Antibody Fv variants against an addiction module antidote protein

The target is an addiction module antidote protein from Deferribacterales.

Target sequence: MRTYRTLDQLIQERLSDPERRAQYLDIAVEDYVENGDEAELLLSIRQVVQADIGFAKLSETTGLSRESLYKTLSGKGNPKLKTLKEILSALGYSLYIKKQSA

Starting Fv, numbered sequentially along each chain: VH: QVQLVQSGAEVKKPGASVKVSCKASGYTFTVYDINWMRQAPGQGLEWMGWILANDGDIKYADKFQGRVTFTLDTSISTAYMELSRLRSDDTAVYYCARGLVGFGRFDYWGQGTLVTVSS VL: DVVMTQSPLSLPVTLGQPASISCRSSQSLLNSDGYGMLHWYLQKPGQSPQLLIYKVSNRFSGVPDRFSGSGSGTDFTLKISRVEAEDVGVYYCMQSLGLTYTFGQGTKLEIK

Backbone model:
């Protein structure tokens, strides 16, 4: 019976599925492309990290402290391109440049 | 192209039930959720609830608890809303809309289904 | 339940003039990440509702830049910088903070 969950709990349960995680991140990137809200994108990545590998494994993979990673993926984070690439790679993603069509 | 197509208008007597369908196309059905709304003549929008397309988890608005049932047929990318024990004040246009819990928006809506309840 | 209150309920506007619609919630709509879970829809005459603005200020794809949203916490505003004839219809705010969602009463925009 699933009648007493919070929204955040529901989101985390949905993100336990790799396909849903991928779509969640795709939507967050699409929104960022449209509106430029970097903070929302970083927070969405944080939710995906929490539901996938977790911050302990991310810290091990990137070599950054858990505290530094929490701060980086906060609404006030400003990651270097290298750091963002490393985080996304740990989640199984690559960065692409897509040419906009006319 | 994302599209939600609803079943046609219905005329029902008080005490009957109605089942409205909402067929989705142009996206992966199981990733998004379906929300149901209604709008009585000359009135505003009223949210009835959501169903998660992937596992069938449901939330009904309290007003409709006990009278409404949401179901899915994922093999044909279709959601259903059934409202029972119809009354004249259930006369409304019923809408389905696509949403994703956590993003808080209904970006695509069906065309609406008029349900008229009269004796 | 979260109560959403719109004002005005009827809004006659001269073509080319600005319009402003207010939406107020009975409680803060900030989610755990600090984003407002407040959205705006337009229902043109004879049509299904369409998304205009999501999460307070983000224009949905294809929405003209004359539409803008602002606000925080419990008080939200939709603005149209210059009203055009195609903007006629009923505007709804909606909250999606928790598991249950609530629409405002609607604001009918008309050209006078």
């Amino acid at each position: 019976m699933r009648t007493y969950r919070t929204l955040d709990q529901l989101i985390q349960e949905r993100l336990s599925d790799p396909e849903r995680r991928a779509q969640y991140l795709d939507i967050a990137v699409e929104d960022y492309v449209e509106n430029g809200d970097e903070a929302e994108l970083l927070l969405s990545i944080r939710q995906v990290v929490q539901a996938d590998i977790g911050f302990a494994k991310l810290s091990e993979t990137t070599g950054l402290s858990r505290e530094s990673l929490y701060k980086t993926l906060s609404g006030k984070g400003n990651p270097k391109l290298k750091t963002l690439k490393e985080i996304l790679s740990a989640l199984g993603y690559s960065l692409y440049i897509k040419k906009q069509s006319a | 192209q994302v599209q939600l197509v609803q079943s046609g208008a219905e005329v029902k007597k008080p005490g009957a039930s109605v089942k409205v369908s909402c067929k989705a196309s142009g996206y992966t059905f199981t990733v998004y959720d379906i929300n149901w709304m209604r709008q009585a003549p000359g009135q505003g929008l009223e949210w009835m609830g959501w169903i998660l397309a992937n596992d069938g988890d449901i939330k009904y608005a309290d007003k409709f608890q006990g009278r409404v049932t949401f179901t899915l047929d994922t093999s044909i990318s279709t959601a259903y809303m059934e409202l029972s024990r119809l009354r004249s004040d259930d006369t409304a246009v019923y809408y389905c809309a696509r949403g994703l819990v956590g993003f808080g928006r209904f970006d695509y809506w069906g065309q609406g289904t008029l349900v008229t309840v009269s004796s | 339940d979260v109560v959403m209150t719109q004002s005005p309920l009827s809004l006659p506007v001269t073509l080319g003039q600005p319009a402003s619609i207010s939406c107020r919630s009975s409680q803060s709509l900030l989610n755990s990440d600090g984003y407002g879970m407040l959205h705006w829809y337009l229902q043109k005459p004879g049509q299904s509702p369409q998304l205009l603005i999501y999460k307070v200020s983000n224009r949905f794809s294809g929405v003209p830049d004359r539409f803008s949203g602002s606000g925080s916490g419990t008080d939200f505003t939709l603005k149209i910088s210059r009203v055009e004839a195609e903007d006629v219809g009923v505007y709804y705010c909606m909250q999606s903070l928790g598991l249950t969602y609530t629409f405002g009463q609607g604001t009918k925009l008309e050209i006078k």

All structures and binding effects described here are computed, and none is measured.

The heavy F103N/light L99G variant is predicted to be far less able to bind than the starting design. Originally, heavy F103 rests against target Y24, I27 and A28, and light L99 against target L7 and L10. The candidate cannot be placed reliably, so lost hydrophobic contact is only a plausible explanation. The start remains the current lead.

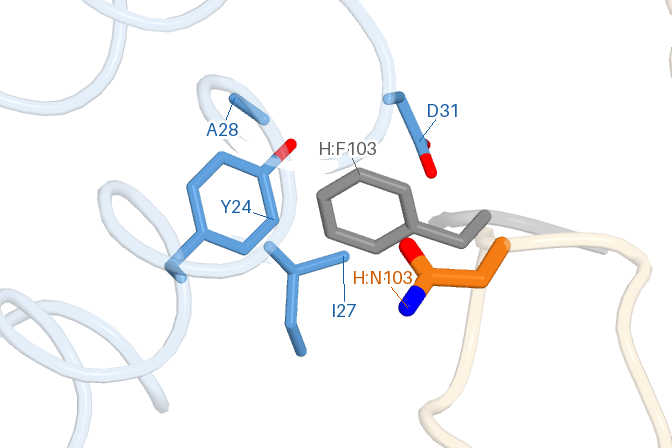
Heavy F103N overlaid on the earlier pose near target Y24, I27, A28 and D31, with the old side chain gray, the new one orange and target residues blue. Each close-up shows one of several predicted models, with close polar atoms joined by dashes; the discussion ignores those that don't recur across predictions.

Once heavy R105K/light L99Q is introduced, the modelled interaction weakens. Heavy K105 keeps the salt bridge to target D31, while light Q99 trades contact with target L7 and L10 for a hydrogen bond to the backbone of target R5. The lost leucine seems the likelier cost, though neither replacement is tested alone.

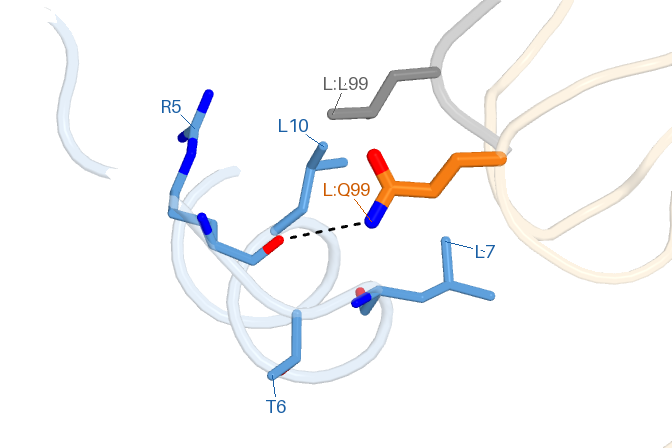
Light L99Q with target R5, L7 and L10.

Incorporating heavy D57Q/light Y54H is expected to reduce affinity sharply. In the current lead, heavy D57 touches target R2 and pairs with R5, while light Y54, a framework residue, hydrogen bonds to target D31 and N35. Glutamine lacks the charge and histidine has less reach, which may matter, but there is no trustworthy pose to confirm it.

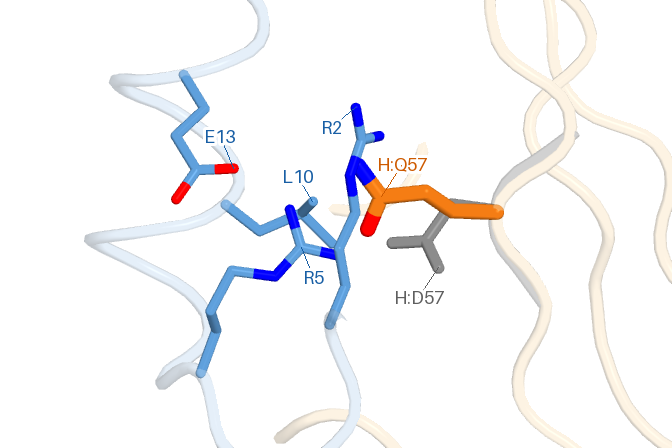
Heavy D57Q overlaid on the earlier pose near target R2 and R5.

Heavy L52D/V101I strongly favors binding in the prediction. Heavy L52 in CDR-H2 only grazes target L10 and R14, whereas aspartate lies against R14 and forms salt bridges with R14 and R20. In CDR-H3, the larger heavy I101 keeps valine's contact with target L10 and also reaches L7 and R14. Charge pairing, fuller packing or both could explain the gain. This candidate becomes the current lead, and both replacements carry forward.

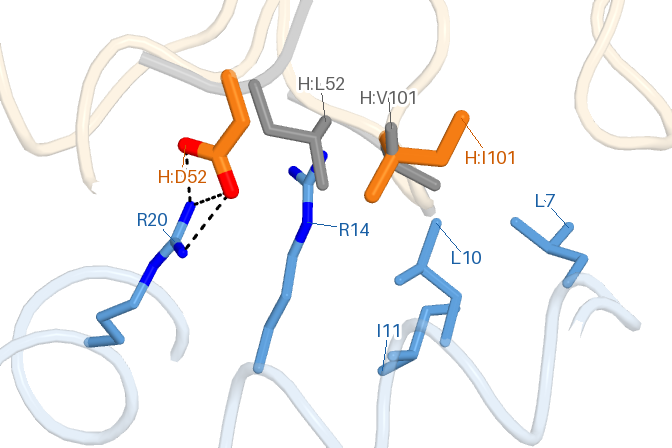
Heavy L52D/V101I with target L7, L10, R14 and R20.

The predicted affinity of heavy F103Q/light Y54N sinks below that of the current lead. Heavy Q103 hydrogen bonds to target D31 but gives up the ring's contacts with Y24, I27 and A28. The shorter light N54 loses its bond to target D31, and nearby light N58 lets go of target N35. The new contacts apparently do not cover these losses.

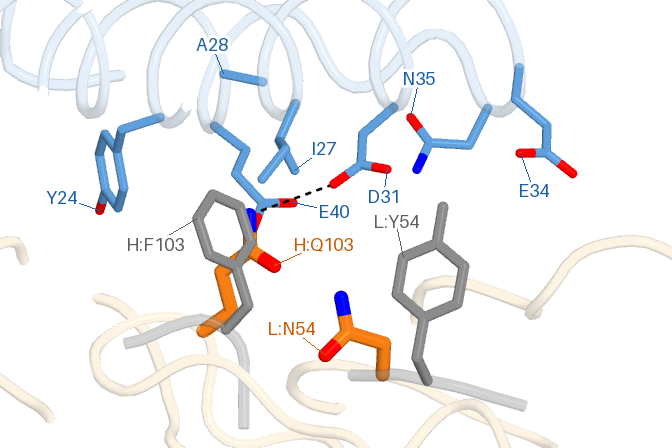
Heavy F103Q/light Y54N with target Y24, I27, A28, D31 and N35.

The light L97I variant's computed binding parallels that of the current lead, which stays in place. Either isomer at this CDR-L3 position only brushes target L7, so moving the branch probably matters little.

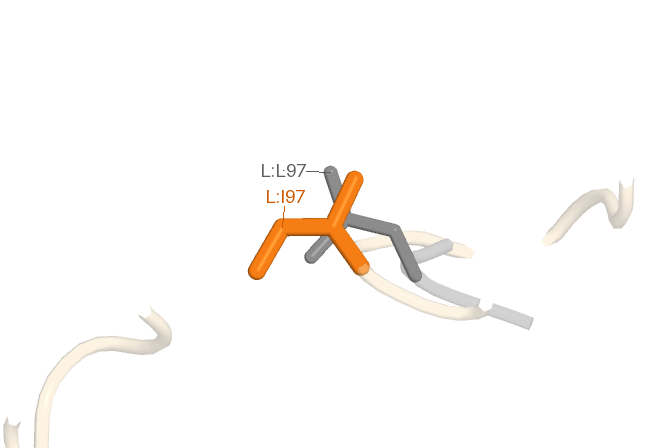
Light L97I, with no target residue near enough to draw.

Heavy W50R/R105Y is predicted to leave the antibody much less able to bind. Heavy W50 in CDR-H2 lies against target L10, whereas arginine loses that contact and puts a positive charge near target R14, probably repelling it. Heavy Y105 also reduces the salt bridge with target D31 to a hydrogen bond. Either change could contribute.

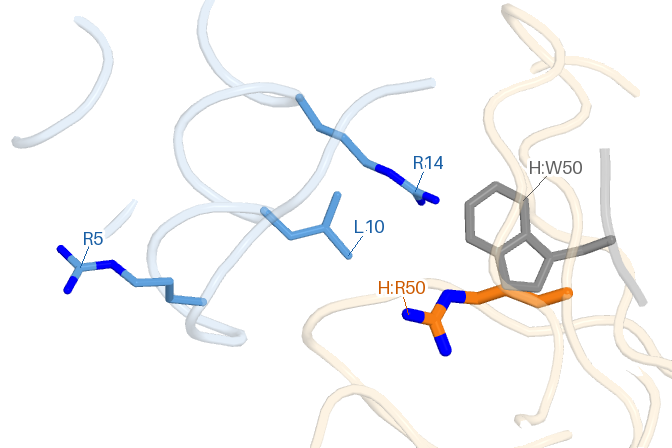
Heavy W50R with target R5, L10 and R14.

With heavy W50I alone, the modelled interaction weakens greatly. Isoleucine makes no lasting target contact and the pose shifts: heavy I101 leaves target L7, and light Y35 loses its hydrogen bonds to target D37 and the E40 backbone. Hydrophobicity alone seems insufficient here, suggesting that tryptophan's broad ring helps seat the target.

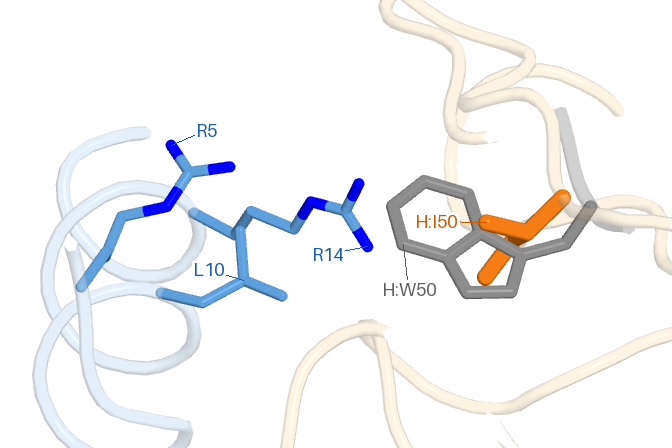
Heavy W50I with target R5, L10 and R14.

Incorporating heavy L100K/light L99D is expected to reduce affinity. Heavy position 100, previously in marginal contact, now forms salt bridges with target D31 and E40. Light D99 pairs with target R5 but abandons L7 and L10. The pose moves, and heavy I101 loses those same target leucines. Added salt bridges appear to be a poor substitute for covering this nonpolar patch.

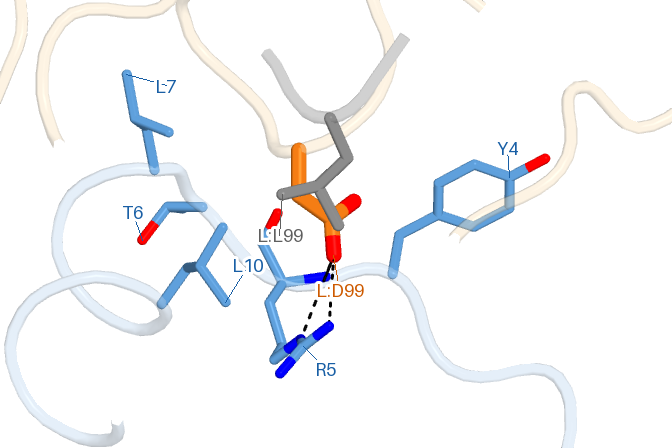
Light L99D with target R5, L7 and L10.

Heavy D33Q/K59L disfavors binding in the model. Neutral glutamine removes the salt bridge between heavy D33 in CDR-H1 and target R14, while heavy position 59 has no stable contact before or after. The missing charge is therefore the more likely cause.

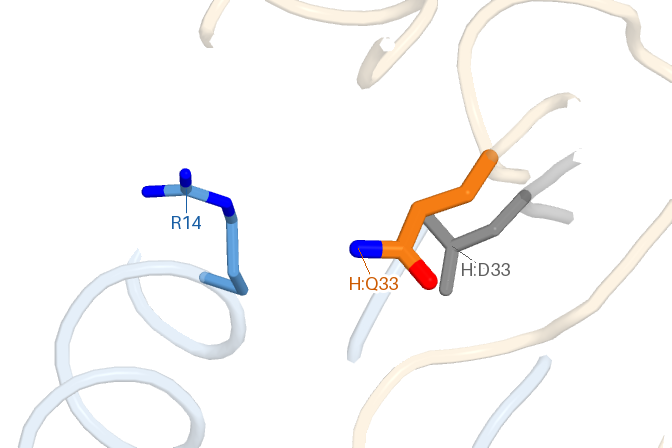
Heavy D33Q with target R14.

The computed affinity of heavy I58D/light S32N stays about level with the current lead, and the pair is not kept. Light N32 preserves serine's hydrogen bond to target D8, and heavy D58 gains a backbone hydrogen bond to target R5. Light-chain bonds to target D37 and N35 disappear, perhaps offsetting that gain.

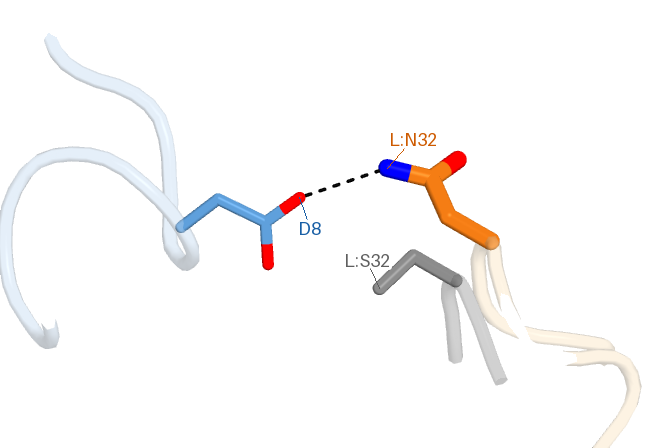
Light S32N with target D8.

In predicted binding, heavy I58T/light F60Y roughly matches the current lead, which is retained. Heavy position 58 makes no persistent contact with either side chain, and the ring at light position 60 merely skims target E34 before and N35 after. Elsewhere, the heavy chain gains contact with target Y24 and I27 as light Y35 loosens from target D37 and E40, possibly an even trade.

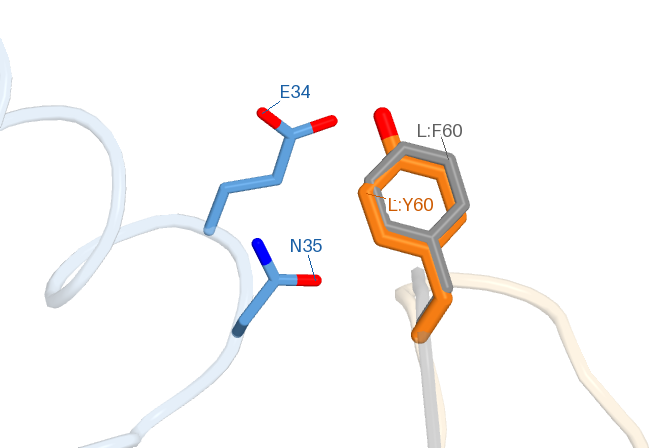
Light F60Y near target E34 and N35, with the old binder overlaid on the new pose.

Heavy K59W is expected to leave the antibody about as able to bind as before. Neither lysine nor tryptophan engages the target steadily, which probably explains why so large a chemical change is tolerated. It is not carried forward.

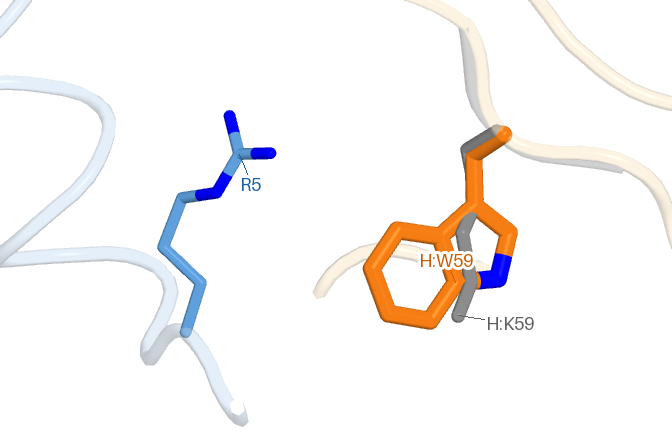
Heavy K59W with target R5.

Once heavy D57V/light N58S is introduced, the predicted interaction weakens. Light S58 still hydrogen bonds to target N35 but no longer nestles against it. Heavy D57 has only glancing contact with target R5 in the current lead, as does valine. Losing an acid near that arginine may matter, but these small contact changes do not fully explain the result.

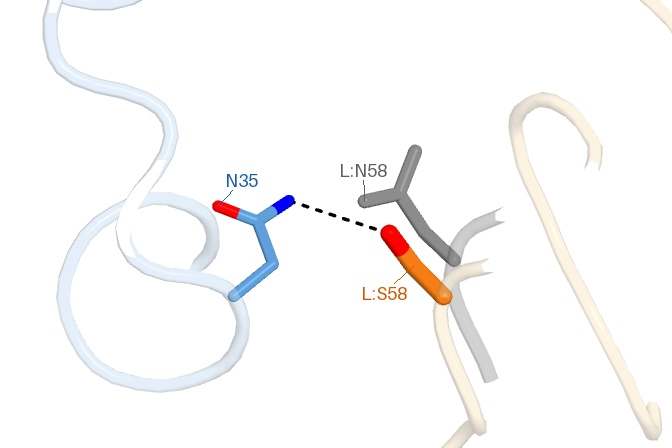
Light N58S with target N35.

Incorporating heavy D52A is predicted to leave affinity essentially unaltered, and the current lead keeps its aspartate. Alanine gives up the salt bridges to target R14 and R20, although heavy N54 gains a hydrogen bond to R20. Those bridges thus seem dispensable, and the earlier gain from heavy L52D/V101I may owe more to the isoleucine or to removing the leucine.

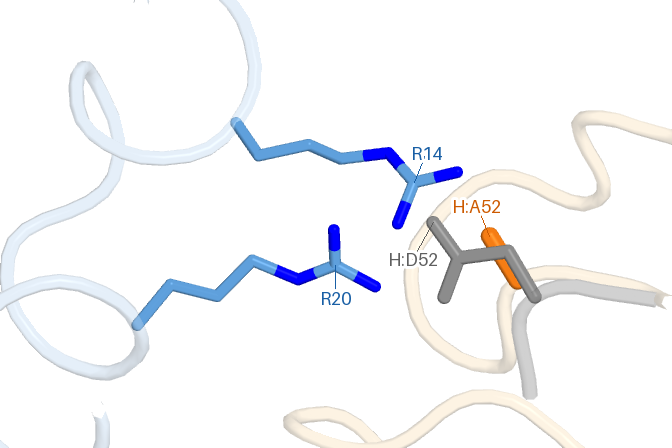
Heavy D52A with target R14 and R20.

Heavy F103R, within CDR-H3, favors binding in the model. Phenylalanine's contacts with target Y24, I27 and A28 give way to salt bridges with D31 and E40 and a hydrogen bond to S44. Heavy L100 and V31 pick up target Y24 and I27, respectively, while light Y35 loses its hold on target D37 and E40. Arginine's length and charge plausibly suit this acidic area better than asparagine or glutamine, although those were tested only alongside other replacements. This candidate becomes the current lead.

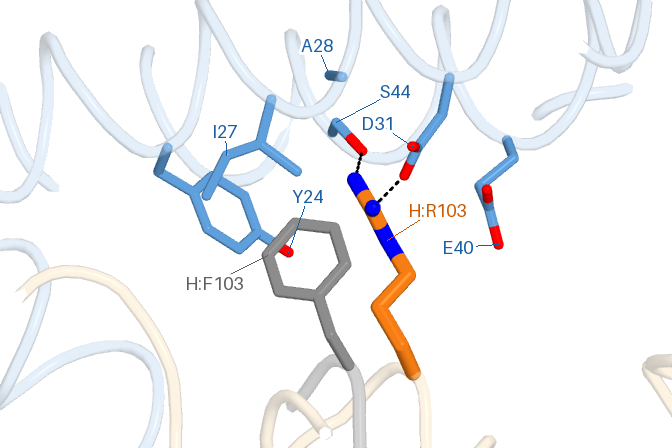
Heavy F103R with target Y24, I27, D31, E40 and S44.

The best design overall carries heavy L52D/V101I/F103R with an unchanged light chain, and is predicted to bind far better than the start.

Final sequence: VH: QVQLVQSGAEVKKPGASVKVSCKASGYTFTVYDINWMRQAPGQGLEWMGWIDANDGDIKYADKFQGRVTFTLDTSISTAYMELSRLRSDDTAVYYCARGLIGRGRFDYWGQGTLVTVSS VL: DVVMTQSPLSLPVTLGQPASISCRSSQSLLNSDGYGMLHWYLQKPGQSPQLLIYKVSNRFSGVPDRFSGSGSGTDFTLKISRVEAEDVGVYYCMQSLGLTYTFGQGTKLEIK

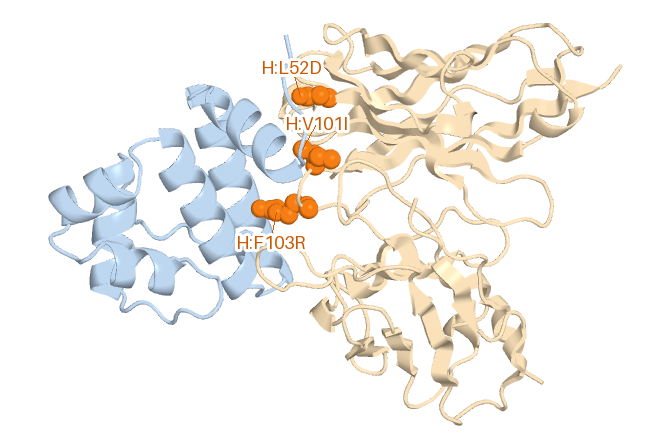
The whole final complex, with the target pale blue, the binder pale orange and the side chains that differ from the start as orange spheres.

The predictions favor a binder that covers target L7 and L10 with well-fitted nonpolar side chains: tryptophan at heavy 50, isoleucine at heavy 101 and leucine at light 99. The evidence is clearest for the tryptophan, since the other positions change only in pairs.

Around that patch, they favor complementary charge. Arginines at heavy 103 and 105 meet target D31 and E40, while aspartate at heavy 33 meets target R14 and aspartate at heavy 57 meets target R2 and R5. Paired replacements also give tentative support for keeping light Y54 and N58 near target N35. Heavy 52 accepts aspartate or alanine, and heavy 58 and 59 and light 32, 60 and 97 tolerate the replacements tried.

The predictions argue against a smaller or positively charged side chain at heavy 50, against neutralizing heavy D33 or D57, and against adding polar contacts at the cost of uncovering target L7 and L10.